Recognition of a DNA alkylation repair protein by a two-helix minibinder

The chemical problem at this site was to cover aromatic and aliphatic side chains while accommodating the charged groups scattered among them. The largely helical surface belonged to a DNA alkylation repair protein from Lactobacillales, and the binder was 65 residues long.

Target sequence: MVNWQYLIEEMYDHASDDAEPMAKYQRNQFPFLGIKSQTRRDIFKPYLKEAKAKLRFMENPNQAIIDWAFVDEFWSFSEREFQYIVCDYLKEMKKYLQPDDLPRLKTLVVQKSWWDSVDALVKTIGYLVHKNPDLKTELAAWSSSDNVWLKRTSMIHQLSMKGQTDTILFKVIP

Starting binder sequence: NSSQFAGFTAEEALEAMEYVTEKADELLQEILDNGSTEESRKEFDRLREMRNELNDLFNEHIEQQ

The predicted pose of the binder on its target:
């Protein structure tokens, strides 16, 4: 089992005065520790490597590969970098997601919602739906939700299927 | 002034938003690492404002469904 408690301690050890400008950049939706993005990735890398290495020793086919207890714990922290860690973890572990994990991903979309987490999660959800086309109907149904972040997830996924990125870049950004 | 993105479709806003967010994120990290100049502060403010405008426009499209 990966020692996520050591990761939590390391994250607090790297708290800094960058917290205020980082929070302002996200329109003060959340407090921050003040851990710059590259530092956060560097801190996380050995724990992610350990999580991936332990997959070789999993012998039980019913054993969950994704550590959802870690995901839920880190999602519960006030400071935003903990949610960024979860987004990075799920992105890096996305090939191990199962169709039955979609409700857990839906829960993350509607909790602590802002475009930074939602737009990261939609890419991971999109990968899962691409590998499991039966999920397309459920994702499309999110467009009828009262929750704007589920609507946003559904719309971004639908638009990403159309593939018009090159045209936009020529038009907007010279 | 009018939004510089008036008339963008949802798809145009999404793609522009993704690009501008990447550039704003990168510049923020550069400024936090190495400090700012007048030029980099102006560019960061421009990118941040563009990102916010594009997100608001995209959310308007979402709310119209």

All structures and effects on binding described here were computed rather than measured. Each design was made by substitution in the best binder so far, called the parent, and was compared with it.

The first design combined p.Glu12Asp and p.Asp56Val. Glu12 had rested on target Ile168, and Asp56 had formed a salt bridge with target Arg27. Bearing these substitutions, the binder was predicted to bind far less strongly. The model could not place it reliably, so no new contacts could be read. Valine cannot form a salt bridge and aspartate has less reach than glutamate, but neither change could be blamed alone.

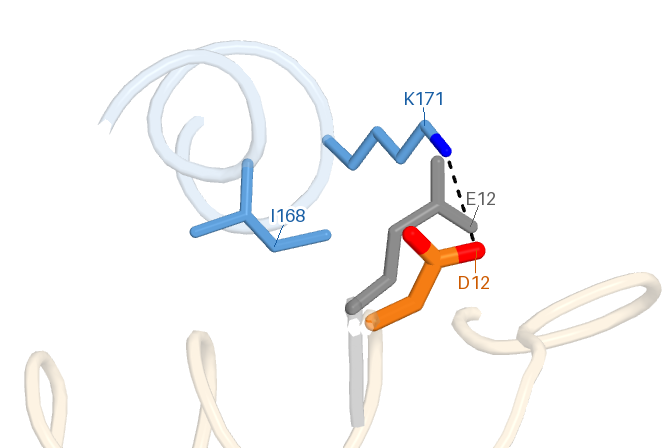
The p.Glu12Asp substitution near target Ile168 and Lys171, with the old side chain in gray, the new in orange and target residues in blue. The close-ups each come from a single predicted structure, whose polar contacts are dashed; the description keeps to bonds found in a majority of the models.

The next design paired p.Leu14Met with p.Gln29Ser. Leu14 had lain against target Ile156 and Leu159, while Gln29 had touched target Ser37 and hydrogen-bonded to its backbone. The computed verdict was that the pair was inconsequential. Met14 kept both hydrophobic partners, whereas Ser29 made no lasting contact, suggesting that the hydrogen bond contributed little.

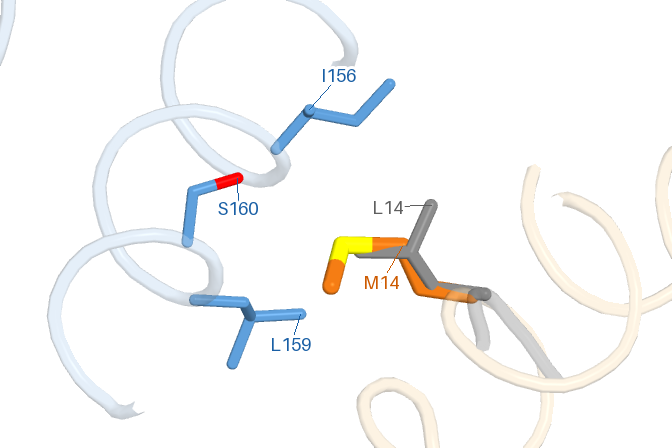
The p.Leu14Met substitution with target Ile156, Leu159 and Ser160.

In p.Met17Phe, a methionine that had leaned on target Arg152 was replaced. Against the parent, this variant won on predicted affinity, and it became the new parent. Phe17 packed against target Trp115 instead, although binder Asp56 lost its salt bridge to Arg27. A rigid aromatic ring probably complemented the indole better than a flexible thioether chain could.

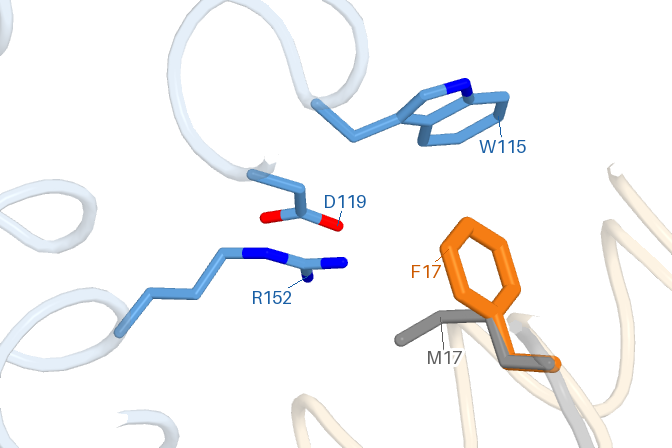
The p.Met17Phe substitution with target Trp115, Asp119 and Arg152.

The substitution p.Phe17Tyr added a hydroxyl to the ring that lay on target Trp115. With it, the binder was expected to hold the target much less tightly. Tyr17 hydrogen-bonded to target Asp119 but no longer packed on the tryptophan. The new bond apparently repaid neither the lost packing nor the cost of stripping water from two polar groups.

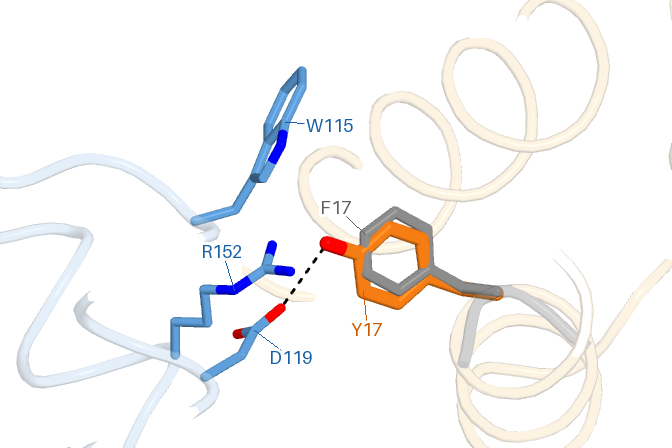
The p.Phe17Tyr substitution with target Trp115, Asp119 and Arg152.

The same chemical change was made by p.Phe5Tyr, at a loop residue that had only grazed target Val172. In the calculation it proved immaterial. Tyr5 found no persistent partner, and at this peripheral position the hydroxyl could presumably remain in water.

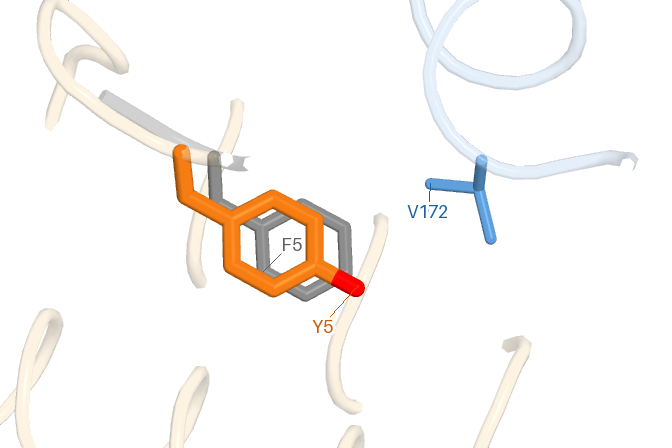
The p.Phe5Tyr substitution with target Val172.

In the second helix, p.Asn52Tyr enlarged a residue that had been in faint contact with target Arg27 and Trp115. The variant fell far behind the parent in predicted affinity. Tyr52 packed against both residues, so the contacts alone did not explain the loss. The ring may have crowded a space better suited to a small side chain.

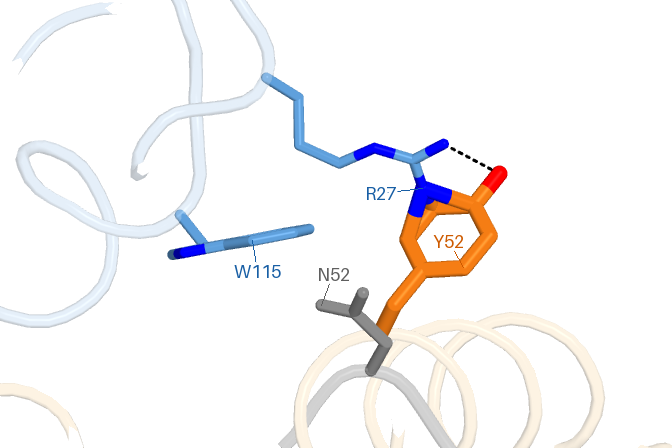
The p.Asn52Tyr substitution with target Arg27 and Trp115.

Another design joined p.Leu14Met to p.Ala24Met. Leu14 had touched target Ile156 and Leu159, and Ala24 had sat against target Tyr25. Carrying both methionines, the binder was modelled as binding far more weakly, and no dependable bound arrangement emerged. Since Met14 had been tolerated earlier, crowding between Met24 and the tyrosine was the likelier cause, although that substitution was never tested alone.

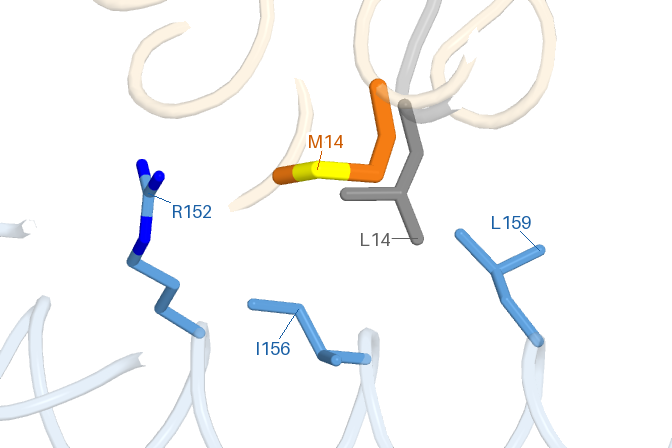
The p.Leu14Met substitution with target Arg152, Ile156 and Leu159.

The substitution p.Glu11Thr shortened a side chain that had brushed target Leu159, Lys162, Gly163 and Gln164. Its computed effect was negligible. Thr11 retained only a glancing contact with Leu159, and there had probably been little to lose.

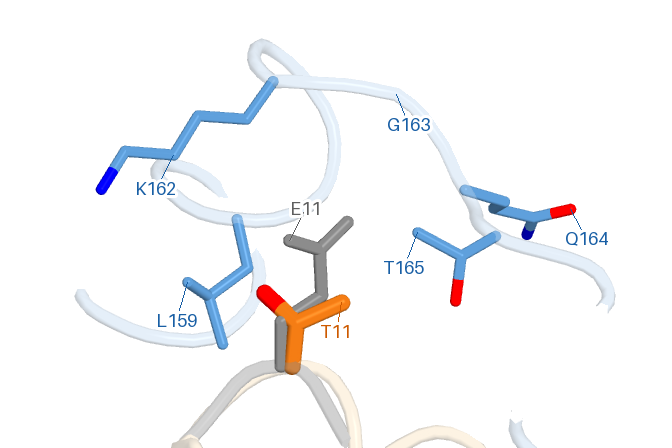
The p.Glu11Thr substitution with target Leu159 and Lys162 through Thr165.

Next came p.Asp25Val. Binder Asp25 had packed against target Tyr25 and made two hydrogen bonds to it, one involving backbone. Compared with the parent, the variant lost heavily on predicted affinity. Val25 kept the packing but neither bond, and contacts of binder Gln29 with target Lys36 and binder Leu32 with target Met22 also disappeared. Nonpolar, β-branched valine is a modest helix former, and may have disturbed the fit of this whole stretch.

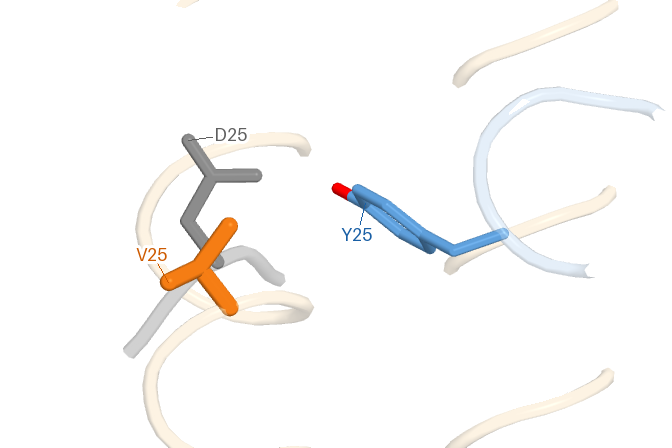
The binder's p.Asp25Val substitution with target Tyr25.

With p.Leu14Ile, a branch was moved within the side chain that met target Ile156 and Leu159. The binder was predicted to bind with essentially unchanged strength. Ile14 reached only Ile156, suggesting that this patch accepted hydrophobic groups of more than one shape.

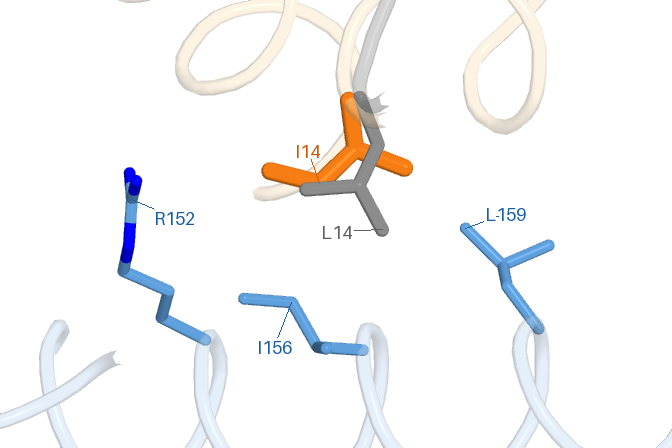
The p.Leu14Ile substitution with target Arg152, Ile156 and Leu159.

The substitution p.Gln29His replaced a glutamine that, in this parent, touched target Lys36 and hydrogen-bonded to the backbone of target Ser37. It was computed to make little difference. His29 stayed against Lys36 without the hydrogen bond, which again appeared dispensable.

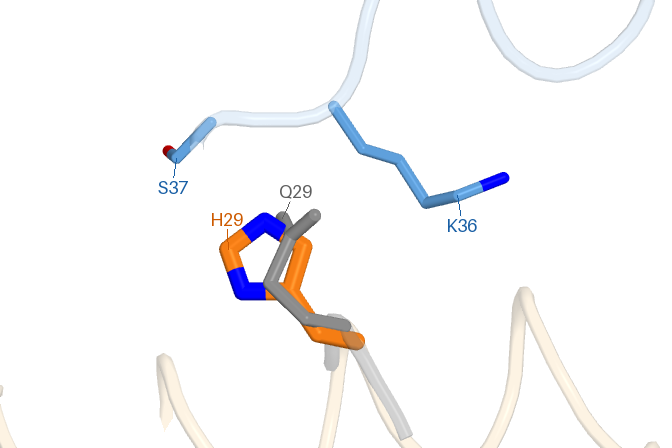
The p.Gln29His substitution with target Lys36 and Ser37.

One design then combined p.Leu28Phe and p.Ile62Leu. Leu28 had contacted target Tyr25, and Ile62 had lain across target Lys151, Arg152 and Met155. The variant surpassed the parent in predicted affinity, and both substitutions were carried forward. Phe28 spanned target Pro21, Met22 and Tyr25. Leu62 kept the old partners, added target Val148 and made a backbone hydrogen bond with Lys151.

Elsewhere in the binder, Ala24 gained a backbone hydrogen bond with target Tyr25, Asn52 settled against target Arg27, and Asp56 recovered its salt bridge, while Phe58 lost contact with target Leu159. Broader nonpolar coverage plausibly accounted for the gain, but the credit could not be divided between the two substitutions.

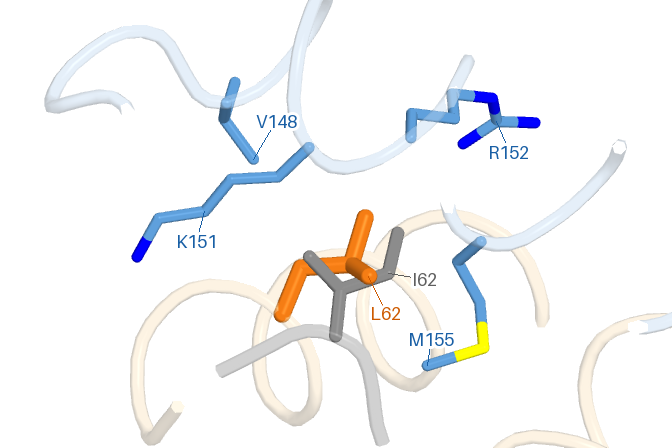
The p.Ile62Leu substitution with target Val148, Lys151, Arg152 and Met155.

In the new parent, p.Glu15Ala truncated a glutamate that had rested on target Leu169. So modified, the binder was expected to bind about as strongly as before. Ala15 touched the neighbouring Ile168 instead, and these aliphatic partners seemed to have no need of a carboxylate.

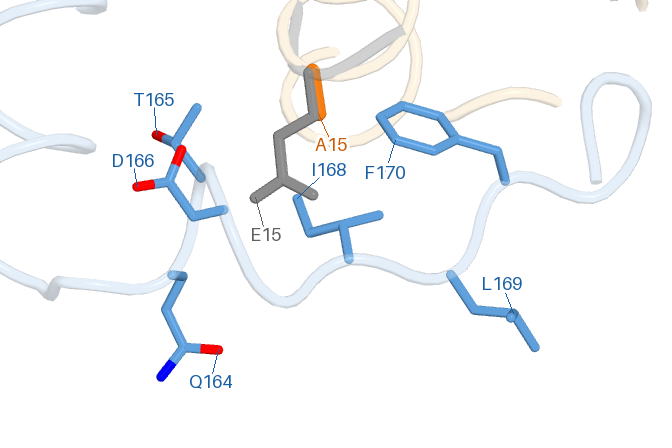
The p.Glu15Ala substitution with target Ile168, Leu169, Phe170 and nearby residues.

The substitution p.Asp56Glu added one methylene to the acid paired with target Arg27. The modelled verdict was detrimental. Glu56 scarcely reached the arginine, and binder Ala24 lost its backbone hydrogen bond with target Tyr25. The longer chain probably misplaced the charge. An earlier parent had improved despite losing this salt bridge, however, so its loss may not have been the whole explanation.

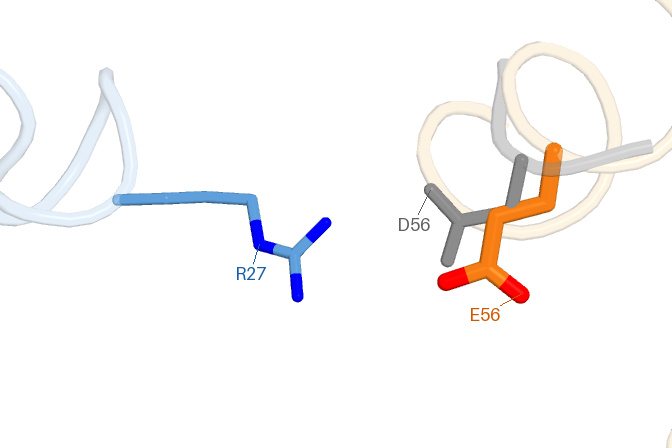
The p.Asp56Glu substitution with target Arg27.

With p.Phe58Ser, a ring that had covered target Arg152, Met155 and Ile156 was removed. The variant roughly tied with the parent on predicted affinity. Ser58 hardly touched Arg152, and binder Ala24 no longer packed against target Tyr25. However, binder Ala10 and Glu11 now met target Met155, and binder Glu12 formed a salt bridge with target Lys171. These contacts from the first helix may have compensated for the missing ring.

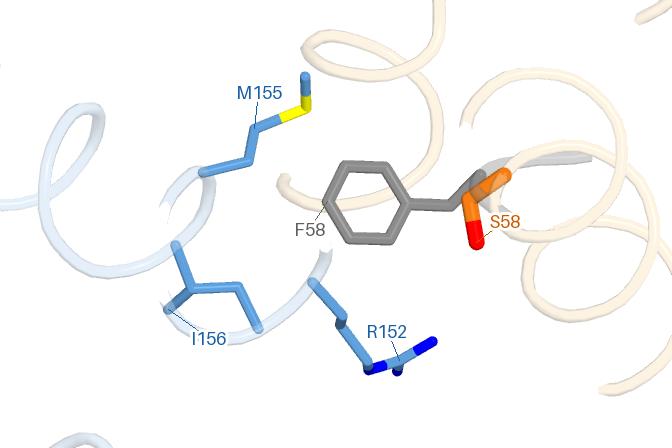
The p.Phe58Ser substitution with target Arg152, Met155 and Ile156.

A further design coupled p.Leu14Met with p.Asp25Glu. Leu14 had touched target Ile156, and Asp25 had made its two hydrogen bonds to target Tyr25. Bearing this pair, the binder was predicted to bind with much the same strength. Met14 reached both Ile156 and Leu159, while Glu25 packed on the tyrosine and kept only the backbone bond. Binder Ala24 lost its contacts with Tyr25, but binder Glu12 paired with target Lys171 and binder Thr21 met target Trp115. Gains and losses may have cancelled, and the second hydrogen bond at position 25 did not appear essential.

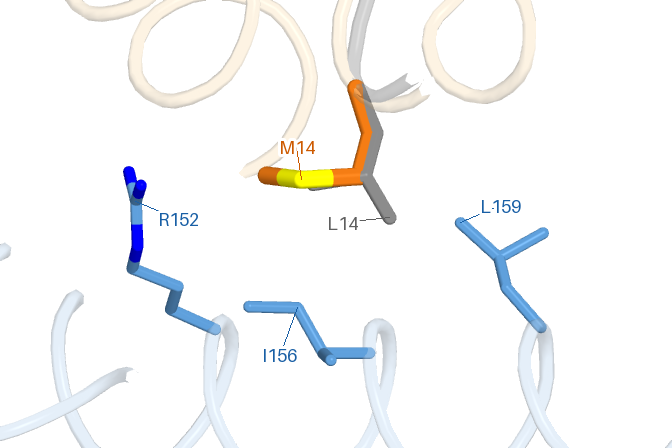
The p.Leu14Met substitution with target Arg152, Ile156 and Leu159.

The best design overall carried p.Met17Phe, p.Leu28Phe and p.Ile62Leu. Its interface was modelled with confidence, and its predicted binding was far better than that of the starting binder.

Final binder sequence: NSSQFAGFTAEEALEAFEYVTEKADELFQEILDNGSTEESRKEFDRLREMRNELNDLFNEHLEQQ

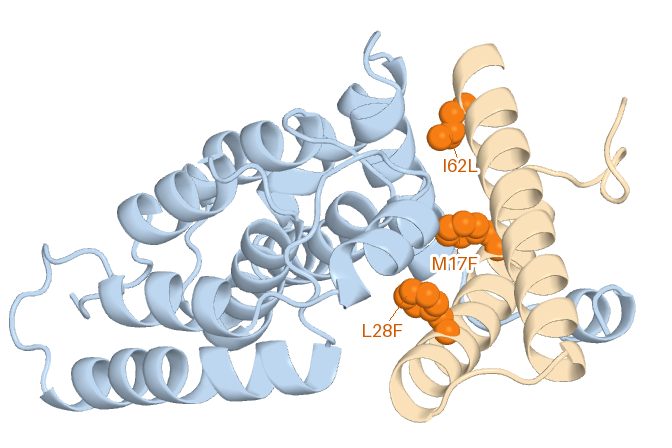
The whole final complex, with the target in pale blue, the binder in pale orange and side chains that differ from the start as orange spheres.

Taken together, the predictions favored nonpolar coverage in three places: binder Phe17 on target Trp115 and, tested only as a pair, Phe28 over target Pro21, Met22 and Tyr25 with Leu62 across target Val148, Lys151, Arg152 and Met155. Around these they favored a small residue at binder position 24 and an acid at 25, both facing target Tyr25, and aspartate at 56 opposite target Arg27. Hydrogen bonds from binder Asn55 and Asn59 to target Arg152 and a salt bridge from binder Asp33 to target Lys36 were present in both the starting and final models, but went untested.

Position 14 accepted each hydrophobic side chain tried, and positions 5, 11, 15, 29 and 58 tolerated their substitutions. The predictions argued against tyrosine at 17 or 52, valine at 25, glutamate at 56 and, less certainly, bulk at 24. An added hydrogen bond or contact was not in itself enough to improve computed binding.